User: The target is A6K24_05890, a UPF0178 protein from Bacillaceae, possibly just one domain of it. Its sequence is: MKIYVDADACPVKQEIMNIASKYNIEVIFVASYNHTSDKTYGGRWIFVDTGKEEADLYIVNHVQKSDLVISQDIGLAGLLLRKDVIVVTPRGKRYTEANIDTALQFRYLSAMERRGGKYSKGPKKFTEEDTLNFITTMEKILSKDEGDLK

The starting design is a 93-residue minibinder: SELERYIRIFRRGLNLFMEFRRFLLRQKNAGREPTQEQMNLLWQIYLFIKRFARRHFGFDFFTDDDDDDDDDDDDDDEEILRELIRRVRRFRR

Computed backbone of the complex, before any changes:
Amino acid sequence: MKIYVDADACPVKQEIMNIASKYNIEVIFVASYNHTSDKTYGGRWIFVDTGKEEADLYIVNHVQKSDLVISQDIGLAGLLLRKDVIVVTPRGKRYTEANIDTALQFRYLSAMERRGGKYSKGPKKFTEEDTLNFITTMEKILSKDEGDLK
Amino acid sequence: SELERYIRIFRRGLNLFMEFRRFLLRQKNAGREPTQEQMNLLWQIYLFIKRFARRHFGFDFFTDDDDDDDDDDDDDDEEILRELIRRVRRFRR
């Protein structure tokens, strides 16, 4: 198992490294060449061209069955699930076949409300509760992988 | 209205994405893994939805993020969607 991270949109890089170290899992951060934030978290760093979706394309083309991807992109999650890839958001939501269609429908409804001039209702601020939820979700997944996966 | 037309095209694209995903899951449950060609098609449907929403609604649909950078002018959205539908239908036969 390897962990791939869309690094340009991930606020939990240190937490990823801590968890991955505990379970001896390689972390691959994928970032555009414009990425200017801290690249000192460790892990392997792959830099891609600054075109839109270049990081996503790299991840799709390199993940293998049973790898884990950290991304907030629900459409990418829907695609990766077809490759037997585990997908977790930075806020600790795991997308599965059981929940992805409903999550896409909620995204559609939310997006259509916003088209009517919804006002600056961007993503919620990232909180300590989100960090704890992410850690809890990751520990649940990775502890089971040691005992239950092929 | 033009907005209603864009919403219909967008919904059709999203439904195609979800339907093709369900088709691939059924094939996998029958012992057939998705081919690279099928995964490439799923990727192209994903891109269509992202680009369409960015161009006509001003946001990144799949991440709920505002993104006002446009791709090149693309006035062939309906033709692109029609081709994607045709390619999915060939697999479903």

Where does it sit?

Reply: Two binder helices and a loop cover a mostly helical site, including target Gly75, Gly78, Leu79, Leu104 and Tyr108, amid charged residues such as Asp73 and Arg82. All structures and binding outcomes here are computed, not measured.

User: Each round makes replacements in the best binder so far, the reference. Binder Leu42 touches target Leu79 and Arg82, while Trp43 covers target Glu53, Asp56, Leu57, Val60 and Leu79. How does L42Y+W43F alter the interaction?

Reply: It is predicted to weaken, so the start remains the reference. Tyr42 hydrogen-bonds to the target backbone at Gly78 and Leu79, but the smaller Phe43 misses Glu53. Either replacement could be responsible.

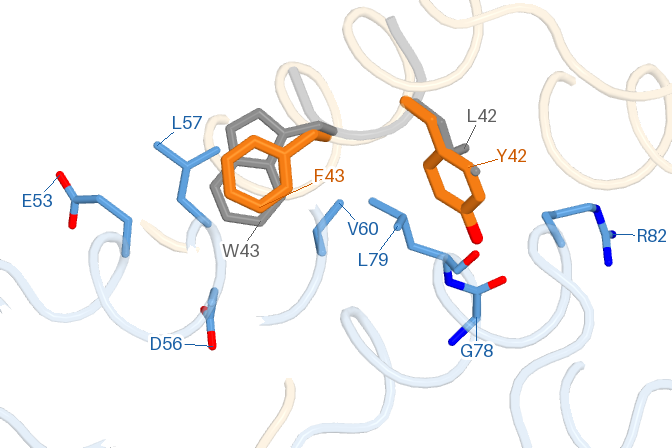
L42Y+W43F near target Glu53, Leu57, Leu79 and Arg82, with old side chains gray, new ones orange and target residues blue. These views use one predicted model apiece and draw its polar contacts as dashes; the text counts only contacts that most of the models share.

User: Binder Lys28 forms a salt bridge with target Asp84. Where does K28R+L42Y land?

Reply: Far below the reference, by prediction. Arg28 keeps the bridge and Tyr42 reaches target Gly78, but binder Arg21 stops packing against target Gly78 and Ile100. The tyrosine may crowd it.

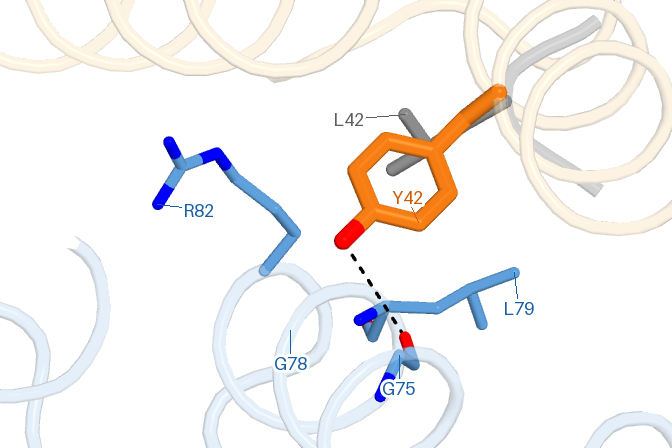
L42Y beside target Gly75, Gly78, Leu79 and Arg82.

User: Binder Phe17 rests on target Gly75 and Leu104. Arg21 hydrogen-bonds to target Gly78, touches Ile100 and pairs with Glu97 and Asp101. What is expected of F17Y+R21I?

Reply: Binding is likely to be greatly impaired. Tyr17 hydrogen-bonds to the Gly75 backbone, while Ile21 touches only Gly78. Isoleucine may give up the salt bridges while remaining too bulky for this spot.

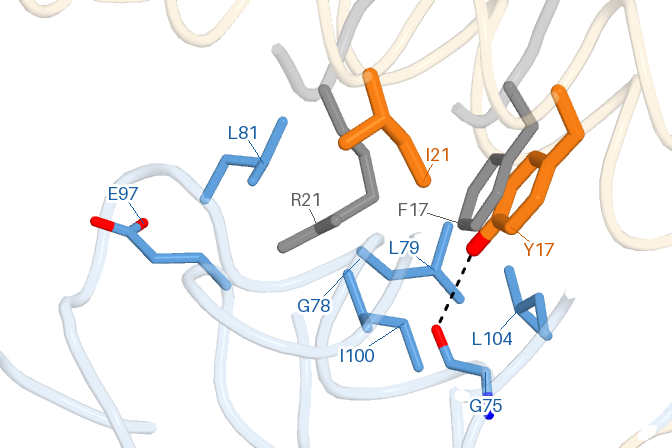
F17Y+R21I near target Gly75, Gly78, Glu97 and Leu104.

User: Binder Met39 lies against target Leu79, Arg82 and Lys83, sharing the first two with Leu42. How does M39Y+L42R fare?

Reply: Much worse in the model. Tyr39 hydrogen-bonds to Arg82 but loses its other partners. Arg42 bonds to the Leu79 backbone yet brings positive charge beside Arg82, which probably repels it.

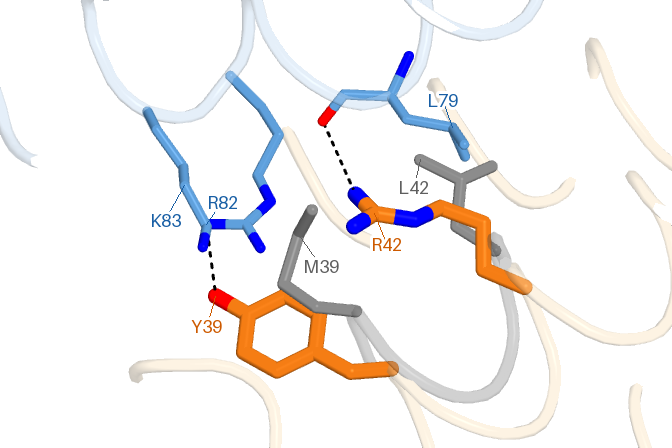
M39Y+L42R by target Leu79, Arg82 and Lys83.

User: Binder Leu24 leans on target Arg82, and Glu33 sits near the like-charged target Asp84. Does L24Y+E33D make a better binder?

Reply: No, a worse one is predicted. Tyr24 still meets Arg82, and Asp33 has no lasting contact. Binder Arg21 and Met39 each lose a packing partner, perhaps because the ring disturbs its neighbours.

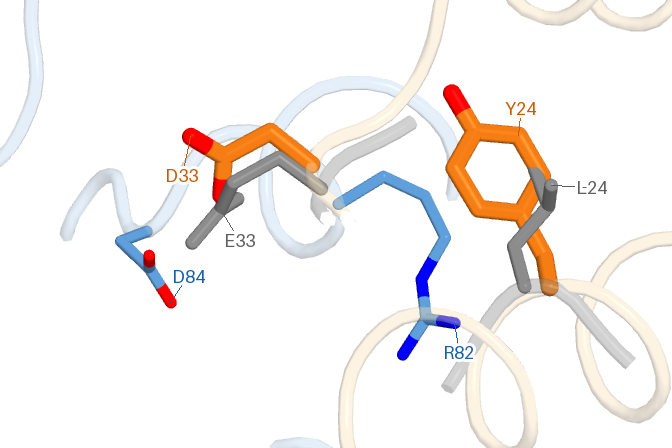
L24Y+E33D with target Arg82 and Asp84.

User: Binder Met18 touches target Asp101, Leu104 and Gln105, while Asp71 only grazes target Lys52. What's the verdict on M18L+D71T?

Reply: Neutral, with predicted binding about unchanged, so the reference stays. Leu18 keeps Asp101 and Leu104, and Thr71 makes no stable contact. Reaching Gln105 seems dispensable.

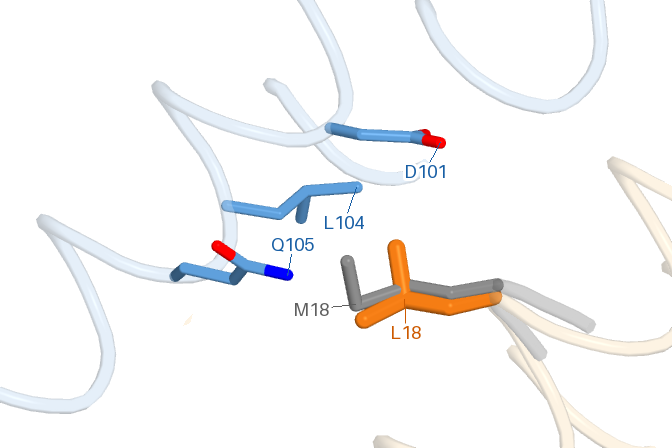
M18L near target Asp101, Leu104 and Gln105.

User: Binder Arg11 packs against and hydrogen-bonds to target Tyr108. Asp64 pairs with target Arg107 and Arg114. How does R11Y+D64F affect the interaction?

Reply: The computed interaction is essentially unaltered. Tyr11 lies against Tyr108 and Phe64 against both arginines, so ring packing may offset the lost polar bonds.

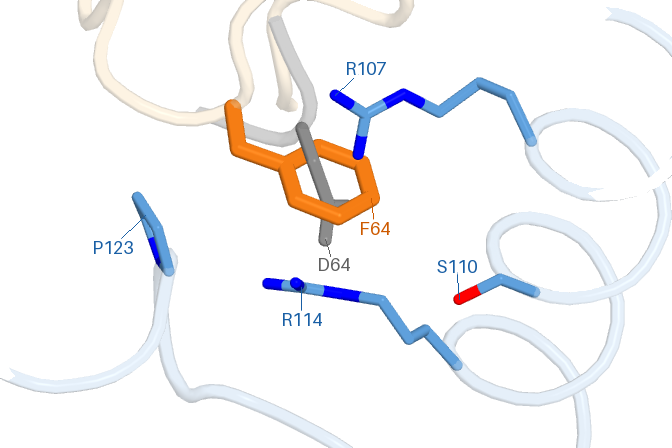
D64F beside target Arg107 and Arg114.

User: Binder Phe10 contacts target Tyr108 and Met112. Where does F10Y+D71A, which also replaces the peripheral Asp71, land?

Reply: Below the reference in the prediction. Tyr10 loses Met112, and Ala71 has no steady partner. Since an earlier replacement at 71 is tolerated, I suspect the added hydroxyl suits this nonpolar patch poorly.

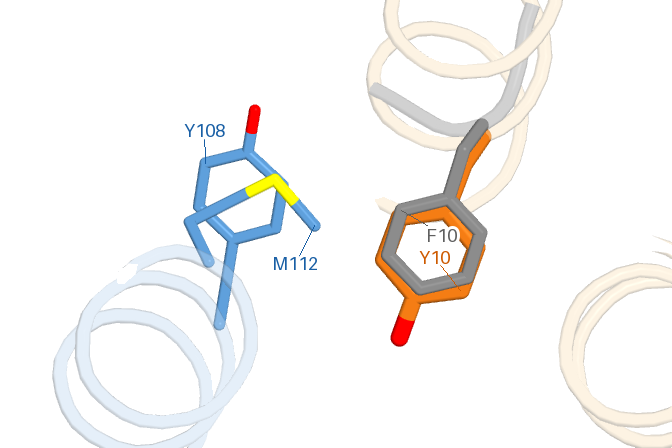
F10Y against target Tyr108 and Met112.

User: Binder Ile7 touches target Met112. Lys50 lies along target Glu53 and pairs with Asp73. What is the expected result of I7V+K50D?

Reply: Likely comparable to the reference. Val7 reaches Met112 and target Arg115, while Asp50 merely brushes target Lys52. A new salt bridge from binder Arg51 to Glu53 may make up for the lost one.

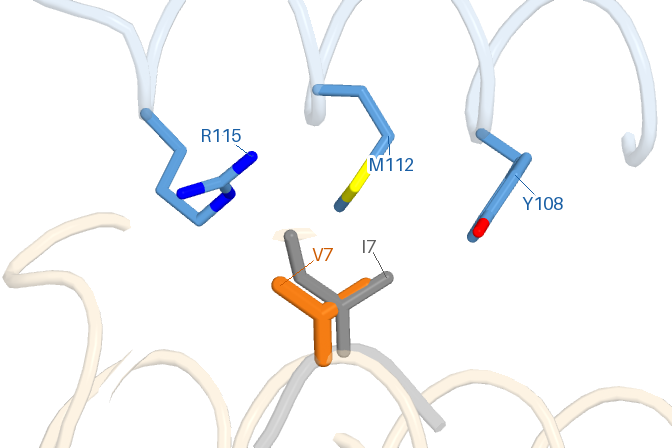
I7V near target Met112 and Arg115.

User: Binder Asp66 pairs with target Arg114, and Arg11 bonds to target Tyr108. How does R11I+D66E fare?

Reply: About equally, the model suggests. Ile11 still packs against Tyr108, while Glu66 finds no steady partner. Neither original polar bond appears essential.

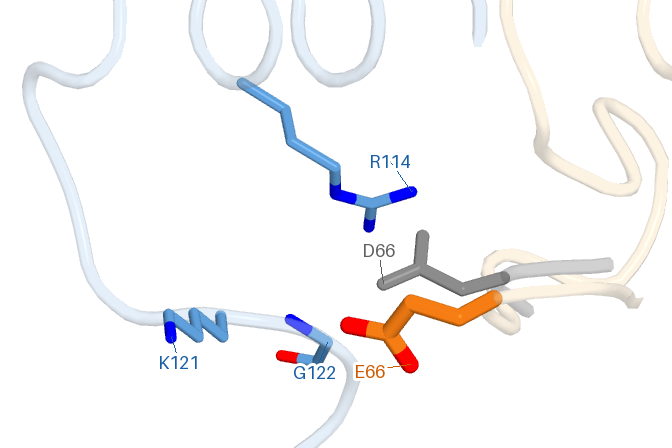
D66E near target Arg114 and Lys121.

User: Binder Leu25 touches target Arg82 and Glu97. Does L25M+L42Y improve binding?

Reply: No, predicted binding is weaker. Met25 keeps both partners, and Tyr42 bonds to the target backbone at Gly78 and Leu79. Binder Arg21 again loses packing on target Gly78 and Ile100, suggesting competition for space.

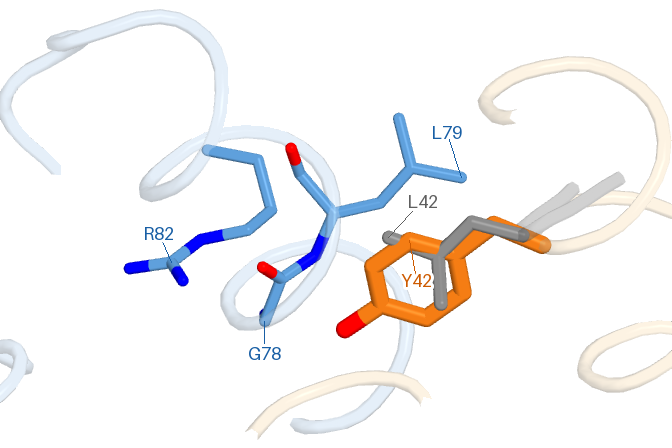
L42Y with target Gly78, Leu79 and Arg82.

User: Binder Phe61 spans target Arg107, Tyr108 and Ala111, and Trp43 covers its broad patch around target Leu57. What's the verdict on W43V+F61L?

Reply: Unfavourable, with weaker binding expected. Val43 retains only target Leu79, and Leu61 only Arg107, adding a backbone hydrogen bond. The smaller side chains probably cover too little surface.

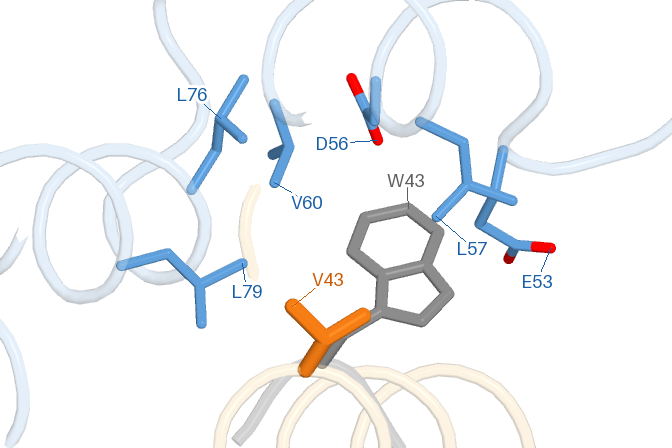
W43V facing target Glu53, Leu57, Val60 and Leu79.

User: Binder Phe62 rests on target Gly75 and Leu104, with a backbone hydrogen bond to Ile74. Arg21 sits over target Gly78. How does R21W+F62L alter the interaction?

Reply: The predicted interaction is greatly diminished. The model cannot place this binder reliably, so there are no contacts to explain the loss.

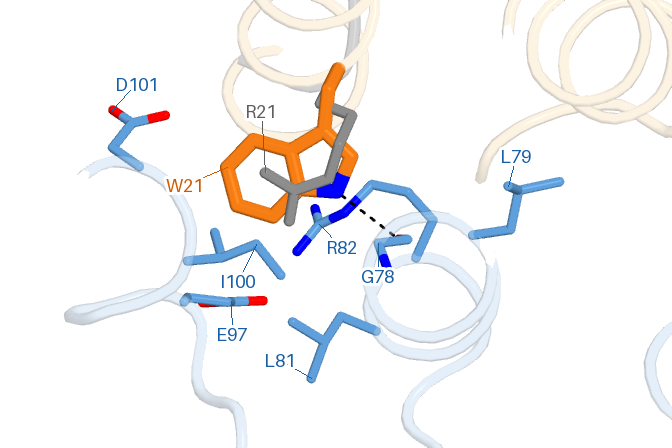
R21W with target Gly78, Arg82, Glu97 and Asp101.

User: Where does I7L+R21Y land, given binder Ile7's contact with target Met112 and Arg21's salt bridges?

Reply: The prediction puts it far below the reference. Leu7 only skims target Arg115. Tyr21 touches target Gly78, Arg82 and Ile100 and hydrogen-bonds to Glu97, but lacks the bridges. Its bulk may hinder a close fit.

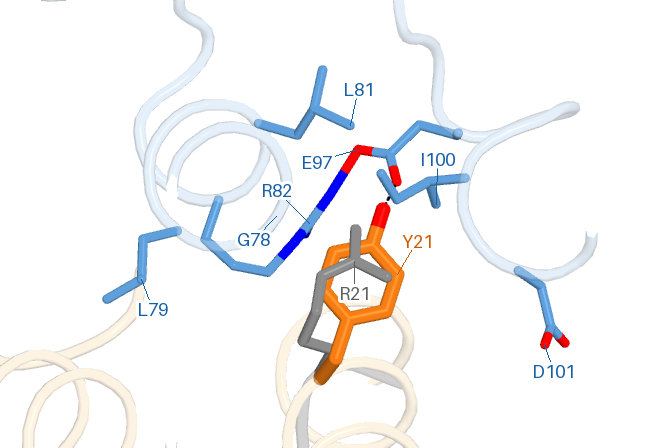
R21Y among target Gly78, Arg82, Glu97 and Ile100.

User: Binder Leu24 covers target Arg82, and Phe62 covers target Gly75 and Leu104. What is expected of L24N+F62L?

Reply: Severely impaired binding is likely. Asn24 hardly reaches Arg82, and Leu62 makes only glancing contacts, without the bond to target Ile74. Binder Asp64 and Asp66 each lose a salt bridge too, suggesting a loosened loop.

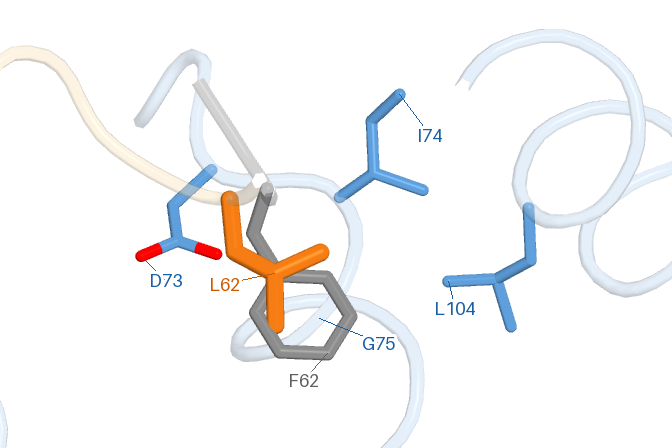
F62L near target Ile74, Gly75 and Leu104.

User: How does L24Y+F62Y fare at those same positions?

Reply: Far worse, as modelled. Binder Tyr24 hydrogen-bonds to the backbone of target Arg82. Tyr62 keeps the bond to target Ile74 but trades Leu104 for Asp73. Both replacements for Phe62 lose Leu104, so that contact may matter, though neither is tested alone.

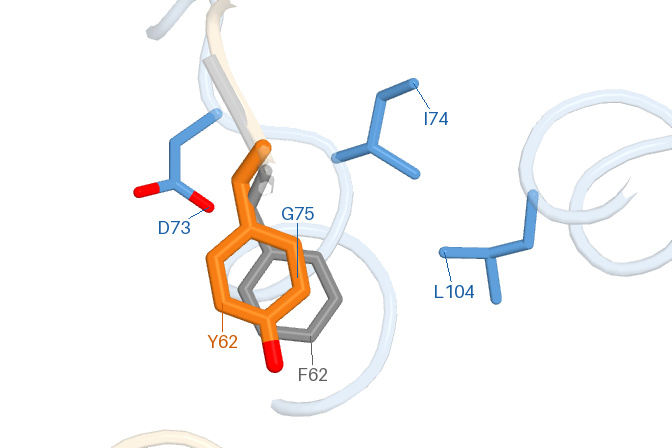
F62Y beside target Asp73, Gly75 and Leu104.

User: Binder Arg21 pairs with target Glu97 and Asp101 but lies near the like-charged Arg82, while Leu25 touches Arg82 and Glu97. Does R21G+L25Q make a better binder?

Reply: Yes, by prediction, and it becomes the reference. The Gly21 backbone and Gln25 both hydrogen-bond to Arg82. Binder Phe17 gains target Gly78 and Leu79, and Lys28 gains Arg82. Removing bulk and repulsion may let the helix settle closer, although the credit belongs to the pair.

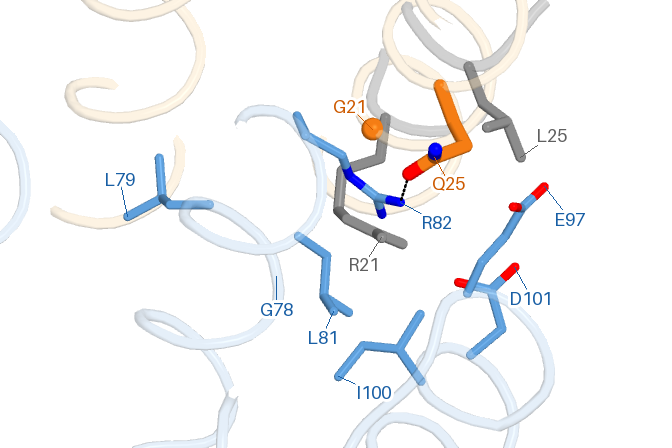
R21G+L25Q near target Gly78, Arg82, Glu97 and Asp101.

User: In this reference, binder Leu42 touches only target Leu79, and Arg51 has no steady partner. What's the verdict on L42Y+R51E?

Reply: Favourable: predicted binding improves, and both replacements are kept. Tyr42 packs against target Gly78, Leu79 and Arg82, plausibly using room freed by Gly21. Glu51 sits near the like-charged target Glu53, so its contacts don't explain the gain, but neither replacement is isolated.

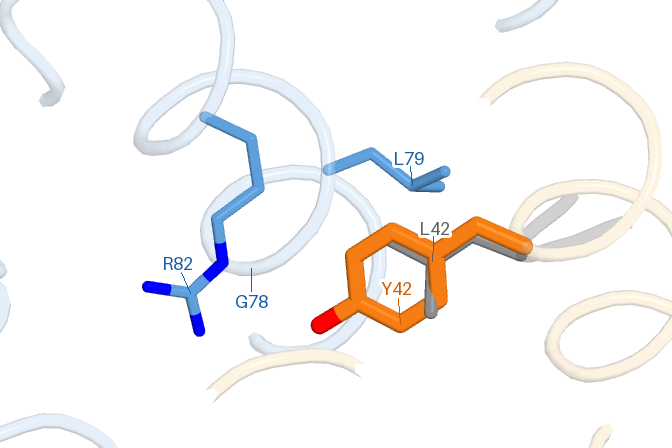
L42Y against target Gly78, Leu79 and Arg82.

User: Which design is best overall?

Reply: The one carrying R21G+L25Q+L42Y+R51E, which has a confidently modelled interface and is predicted to bind better than the start: SELERYIRIFRRGLNLFMEFGRFLQRQKNAGREPTQEQMNLYWQIYLFIKEFARRHFGFDFFTDDDDDDDDDDDDDDEEILRELIRRVRRFRR

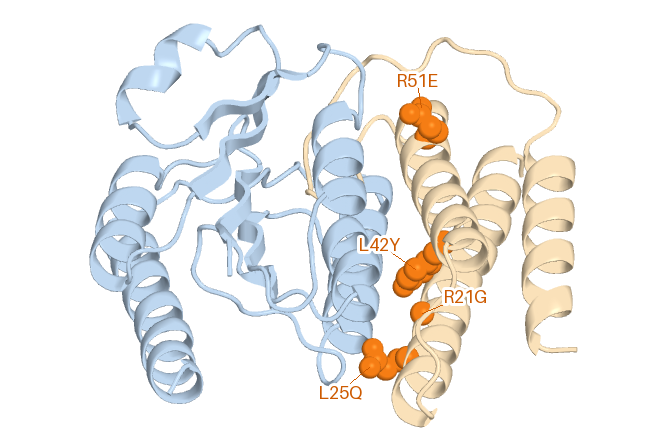
The whole final complex, with the target pale blue, the binder pale orange and side chains that differ from the start as orange spheres.

User: What does this target want from a binder?

Reply: The predictions favour broad aromatic coverage: binder Phe17 and Phe62 over target Gly75 and Leu104, Trp43 across Leu57, Val60 and Leu79, and Phe10 and Phe61 around Tyr108. Binder Tyr46, never varied, adds hydrogen bonds to target Asp56 and Asp73.

Around target Arg82, they favour glycine at binder position 21 with glutamine at 25, and leucine retained at 24. Tyrosine at 42 helps, apparently, only once there is room, since every variant pairing it with Arg21 fares worse. Binder positions 11, 18, 50, 64 and 66 look more forgiving.

Because the replacements come in pairs, the cautions are inferences: avoid bulky uncharged residues at 21, added positive charge beside target Arg82, smaller side chains at 43, 61 and 62, and hydroxyls on the rings at 10 and 62.